# Designing a nanobody against a VapC family toxin

The target is a type II toxin-antitoxin system VapC family toxin from a Gemmatimonadota bacterium.

Target sequence: MYLLDTGVVFELRRPEPHPSVVRWIIEAPSDQLFLSAATMGEIQAGIENVRDWDPRSATELEVWLEAVIESGAVLPMDAECFREYARIQHRRPRGVSSVAMIAAAARVHQLTVVTRDGQDFRRLGVACVNPFGL

Starting nanobody, numbered sequentially along the chain: QVQLVESGGGLVQPGGSLRLSCVDSRSIISGNNMNWYRQAPGKERELVAALTKFGLAFYADSVKGRFTISRDNAKNTVYLQMRDLKPEDTAVYYCNLRLDDDPDDNPWGQGTQVTVSS

Every structure and outcome here is a computed prediction, and none comes from measurement.

## 1. L99I

Might the L99I variant be expected to bind the target more poorly? No; it should bind better. Leu99 in CDR3 only grazes the target's Pro29–Asp31 loop, whereas Ile99 forms backbone-to-backbone hydrogen bonds with Ser30 and Asp31. Its β-branched side chain may favor an extended backbone suited to that pairing. This variant becomes the current lead.

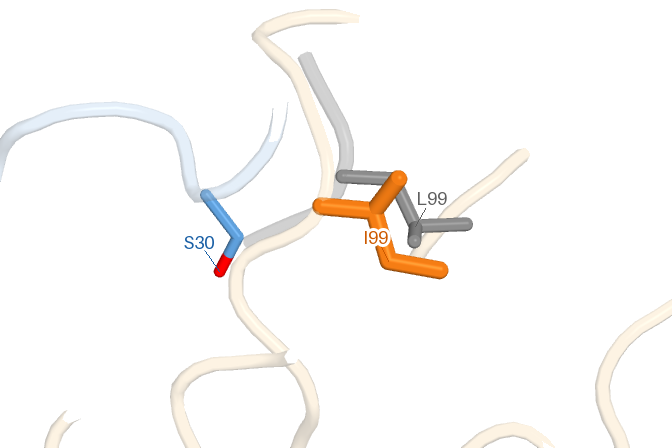
L99I beside target Ser30, with the old side chain gray, the new one orange and target residues blue. Dashes in these pictures mark polar contacts in a single prediction; a bond that most other predictions lack is treated as absent in the text.

## 2. T52F, R98L and I99W

Are T52F, R98L and I99W together likely to harm binding? Yes, likely very harmful. In the current lead, CDR2's Thr52 rests on target Ile25, while CDR3's Arg98 and Ile99 hydrogen-bond to the target loop. The variant cannot be placed reliably on the target, so crowding by the new rings is only a guess.

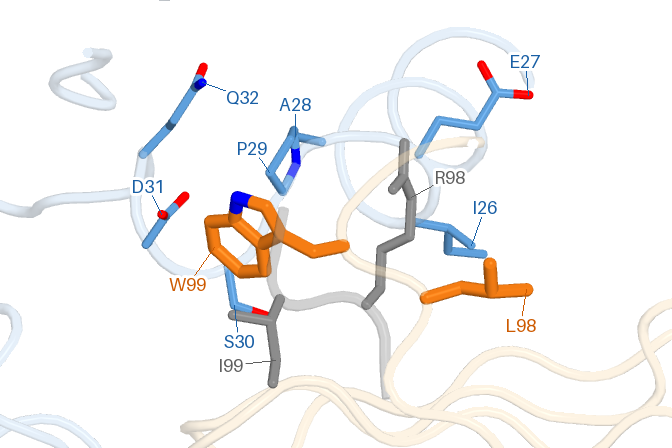
R98L and I99W near target Ile26–Gln32, overlaid on the earlier design's pose.

## 3. G31A, K53I and I99N

Do G31A, K53I and I99N undermine what the current lead does well? Yes, predicted binding falls sharply. CDR2's Lys53 hydrogen-bonds to the backbone of target Ser30 and Leu33, which isoleucine's hydrocarbon side chain cannot do. Asn99 loses the backbone pairing, while position 31 in CDR1 stays marginal. Either loss could explain the drop.

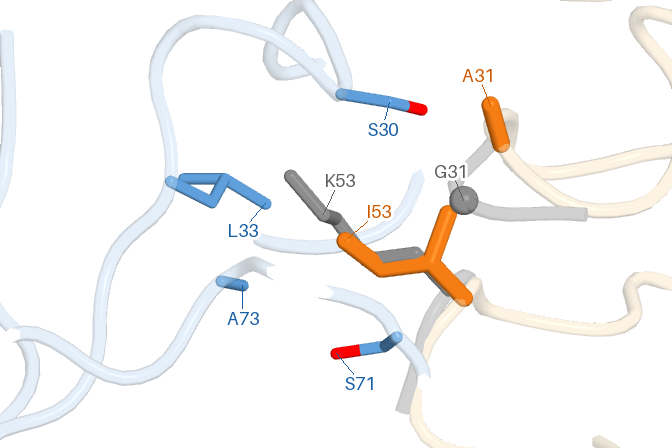
K53I and G31A with target Ser30, Leu33, Ser71 and Ala73.

## 4. N32I, N33S and F58V

Might a variant with N32I, N33S and F58V be expected to bind more poorly? Yes, much poorer binding is expected. CDR2's Phe58 spans target Leu12, Pro17, Val22 and Ile26, but valine reaches only the last two. In CDR1, Ile32 loosens contact with target Ser30, while Ser33 keeps its backbone bond there. Underfilling the hydrophobic patch is a plausible cause, though not an isolated one.

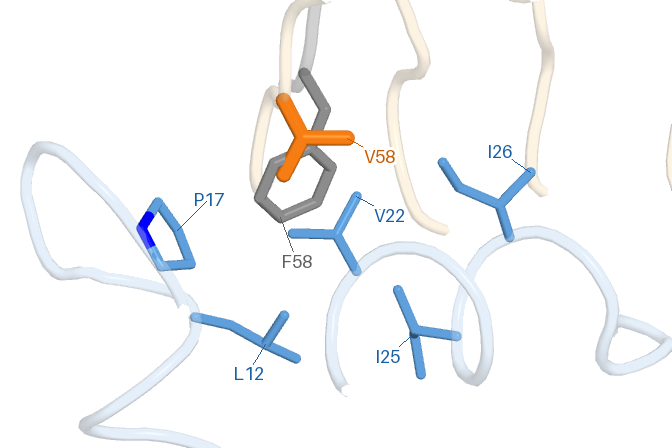
F58V with target Leu12, Pro17, Val22, Ile25 and Ile26.

## 5. G31K, N32H and D100Y

Are G31K, N32H and D100Y likely to be harmful to binding? No, likely beneficial. Asn32 simply rests against target Ser30, whereas His32 hydrogen-bonds to it. Tyr100 in CDR3 makes little contact but removes a negative charge near target Asp31, and Lys31 remains peripheral. The new bond and reduced repulsion may both help. All three mutations enter the current lead.

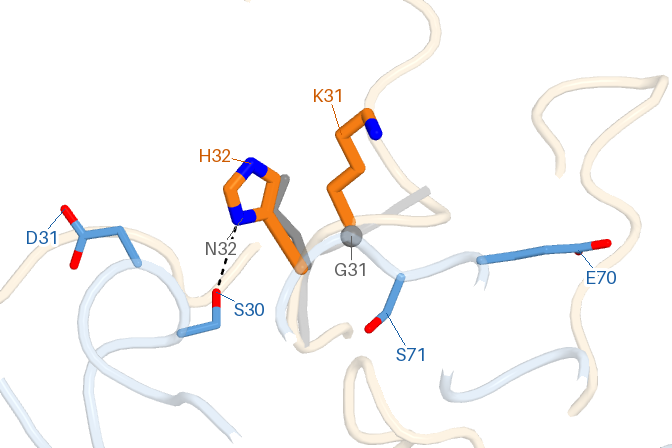
N32H and G31K with target Ser30, Asp31, Glu70 and Ser71.

## 6. F58I, I99V and D101S

Do F58I, I99V and D101S undermine the current lead's fit? Yes, modelled binding is far weaker. Like valine, Ile58 misses target Leu12 and Pro17. Val99 keeps the backbone pairing but no longer packs against target Asp31, and CDR3's Ser101 trades contact with target Pro29 for a hydrogen bond to Gln32. Again, the result suggests that position 58 needs a ring's breadth.

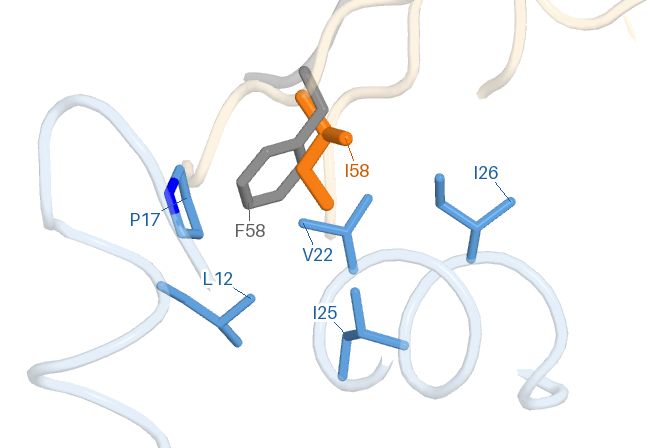
F58I with target Leu12, Pro17, Val22, Ile25 and Ile26.

## 7. H32L

Might the H32L variant be expected to bind more poorly? Yes, poorer binding is expected. Leucine lies against target Ser30 but lacks histidine's hydrogen-bonding nitrogens. The binder's Ile99 also loses its backbone pairing, suggesting that this CDR1 position influences how CDR3 sits.

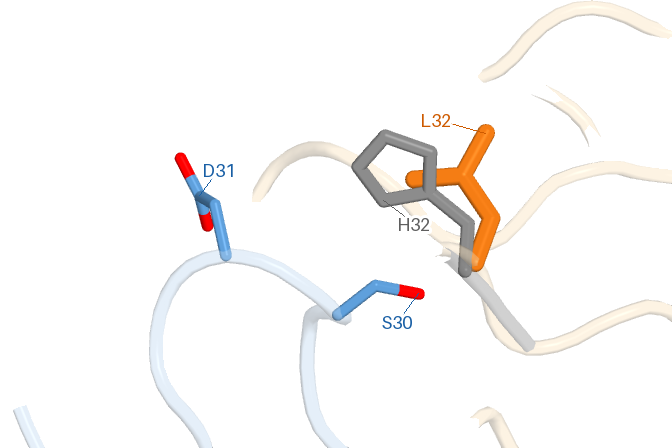
H32L with target Ser30 and Asp31.

## 8. T52A, L56K and Y100S

Are T52A, L56K and Y100S likely to harm binding? Yes, likely very harmful. CDR2's Leu56 nestles against target Leu12 and Trp64; lysine gives up both and lies along Arg13, which is also positively charged. Ala52 loosens contact with target Ile25, while Ser100, like tyrosine, hardly engages. Lost hydrophobic contact probably contributes, though the binder's His32 also loses its hydrogen bond.

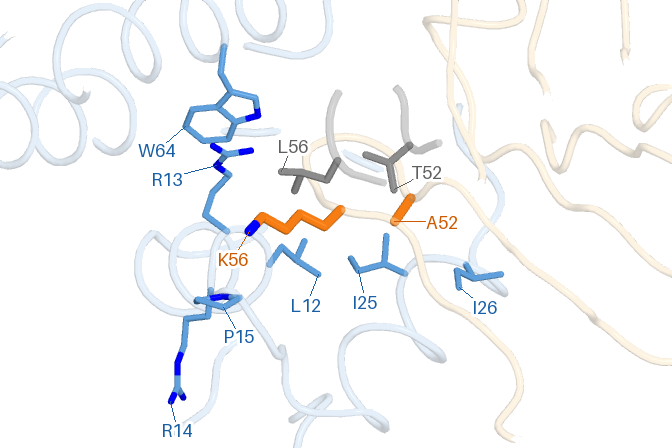
L56K and T52A with target residues including Leu12, Arg13, Ile25 and Trp64.

## 9. S30R

Does S30R undermine what the current lead does well? No, it keeps pace in predicted binding. The binder's own Ser30, in CDR1, skims target Ser71. Arginine also brushes target Glu70 but forms no salt bridge, so this rim position seems to matter little. The mutation is not kept.

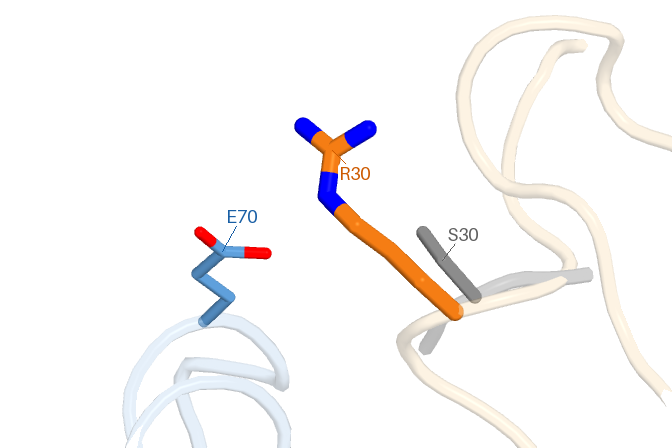
S30R near target Glu70.

## 10. K31P

Might the K31P variant be expected to bind more poorly? No; binding should be similar. Lys31 lightly touches target Ser30 and Ser71, while proline settles against Ser71. CDR1 apparently tolerates the rigid ring without profiting from it, and the current lead keeps lysine.

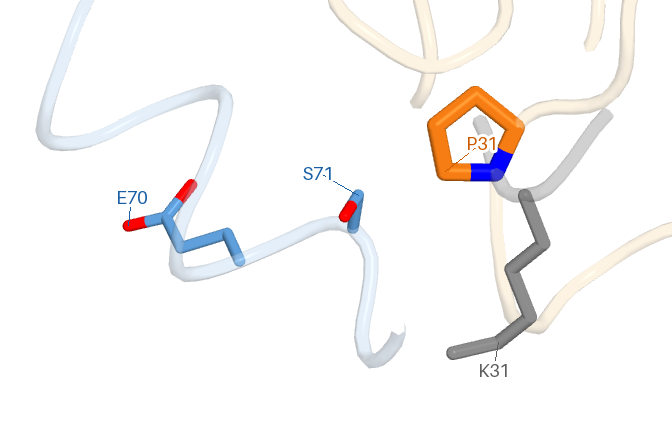
K31P with target Glu70 and Ser71.

## 11. H32N, L56G and D101G

Are H32N, L56G and D101G likely to be harmful to binding? Yes, likely harmful. Asn32 gives up the hydrogen bond to target Ser30, Gly56 has no side chain to cover target Leu12 and Trp64, and Gly101 loosens contact with target Pro29. The binder's Phe54 now reaches Leu12, perhaps compensating in part.

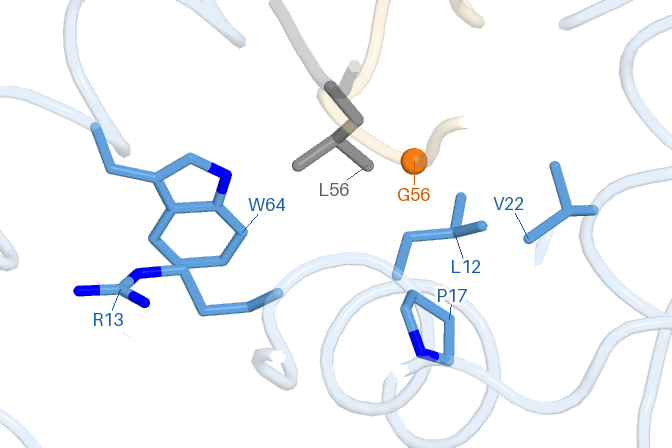
L56G with target Leu12, Arg13, Pro17, Val22 and Trp64.

## 12. F54Y

Does F54Y undermine the current lead's hold on the target? Yes, predicted binding drops steeply. CDR2's Phe54 sits among target Leu33, Leu35, Val68 and Ala73. Tyrosine gains a hydrogen bond to Leu33's backbone but stops packing against Leu33 and Ala73, and neighboring Lys53 loses packing on target Ser30. The pocket seems too snug and nonpolar for an added hydroxyl.

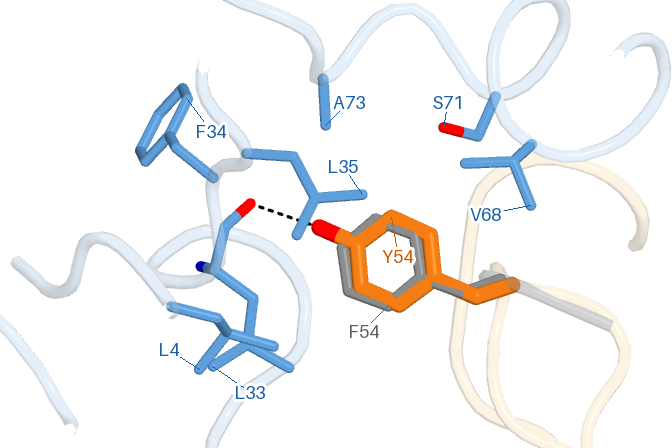
F54Y with target residues including Leu33, Leu35, Val68 and Ala73.

## 13. S30Y, N33D and R98Y

Might a variant with S30Y, N33D and R98Y be expected to bind more poorly? Yes, far poorer binding is expected. Binder position 30 is peripheral in the current lead, but Asn33 and Arg98 hydrogen-bond to the backbone of target Ile25 and Glu27, respectively. Aspartate cannot donate a hydrogen bond as asparagine's amide does, which may matter. With no dependable model of the complex, the cause remains open.

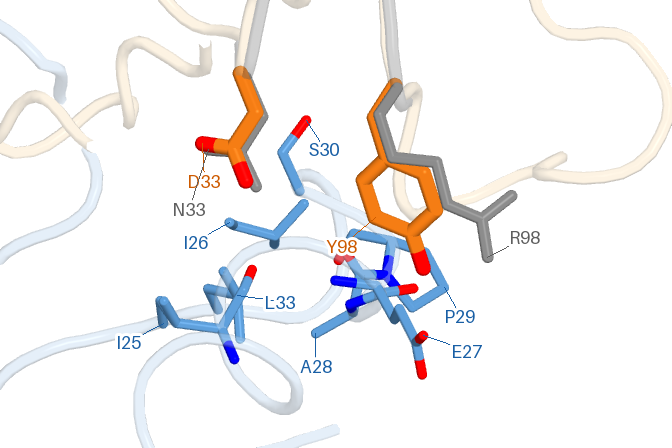
N33D and R98Y near target Ile25–Ser30 and Leu33, overlaid on the earlier design's pose.

## 14. R98K

Is R98K likely to be harmful to binding? No, likely neutral. Lysine loses arginine's hydrogen bond to target Glu27, lying along Glu27, Ala28 and Pro29 instead. The backbone bonds to target Ser30 survive, suggesting that they matter more than the side chain. The current lead is unchanged.

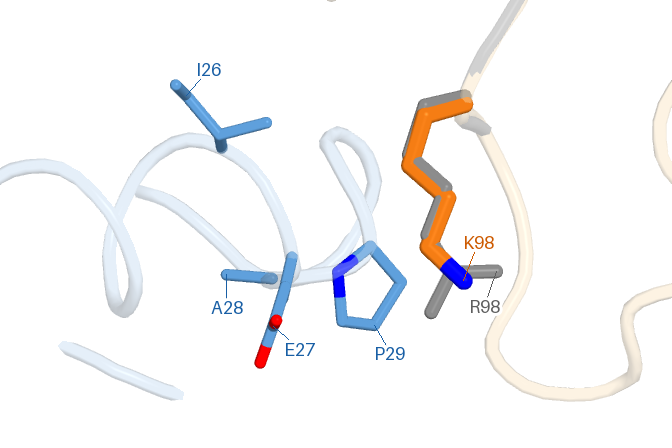
R98K with target Ile26, Glu27, Ala28 and Pro29.

## 15. G55A, R98G and D101E

Do G55A, R98G and D101E undermine what the current lead does well? No, they build on it, improving predicted binding. Gly98 gives up the bond to target Glu27 but retains the backbone bonds to Ser30. Glu101 rests on target Pro29 as aspartate does, and CDR2's Ala55 adds a glancing contact with target Ala67 alongside Trp64. The binder's His32, Asn33 and Phe54 gain contacts with target Asp31, Ala28 and Phe34, respectively. The interface may be settling more closely, though no single mutation can be credited. All three are kept.

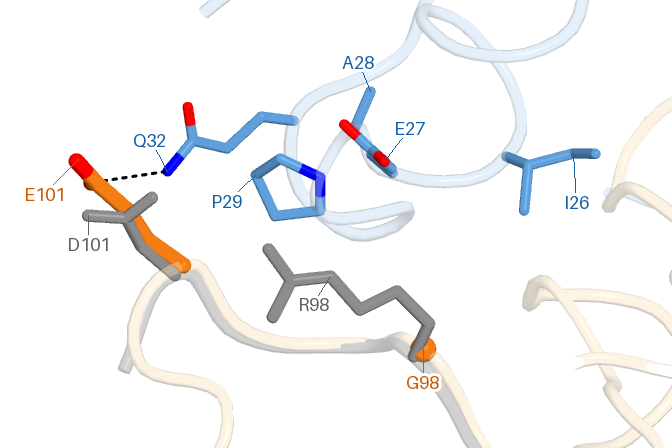
R98G and D101E with target Ile26–Pro29 and Gln32.

## What this target wants from a binder

The best design carries G31K, N32H, G55A, R98G, L99I, D100Y and D101E. It has a confidently modelled interface and is predicted to bind far better than the starting nanobody.

Final sequence: QVQLVESGGGLVQPGGSLRLSCVDSRSIISKHNMNWYRQAPGKERELVAALTKFALAFYADSVKGRFTISRDNAKNTVYLQMRDLKPEDTAVYYCNLGIYEDPDDNPWGQGTQVTVSS

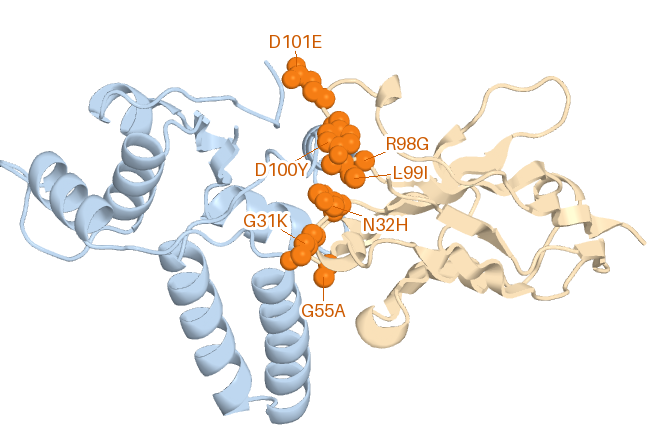
The final complex, with the target pale blue, the binder pale orange and side chains that differ from the start as orange spheres.

The predictions favor hydrophobic side chains in CDR2: Phe54 in the pocket formed by target Leu33, Leu35, Val68 and Ala73, Leu56 against target Leu12 and Trp64, and Phe58 across target Leu12, Pro17, Val22 and Ile26.

Around the target's Ser30 loop, they favor hydrogen bonds from the side chains of binder His32, Asn33 and Lys53 and from the backbone at binder positions 98 and 99. Isoleucine suits 99, while 98 needs no long side chain. Binder positions 30 and 31 appear tolerant.

The clearest things to avoid are tyrosine at binder position 54 and leucine at 32. Evidence from combined mutations also argues against smaller side chains at 58, lysine or glycine at 56, isoleucine at 53, bulky rings at 98 or 99, and a negative charge at 100 beside target Asp31.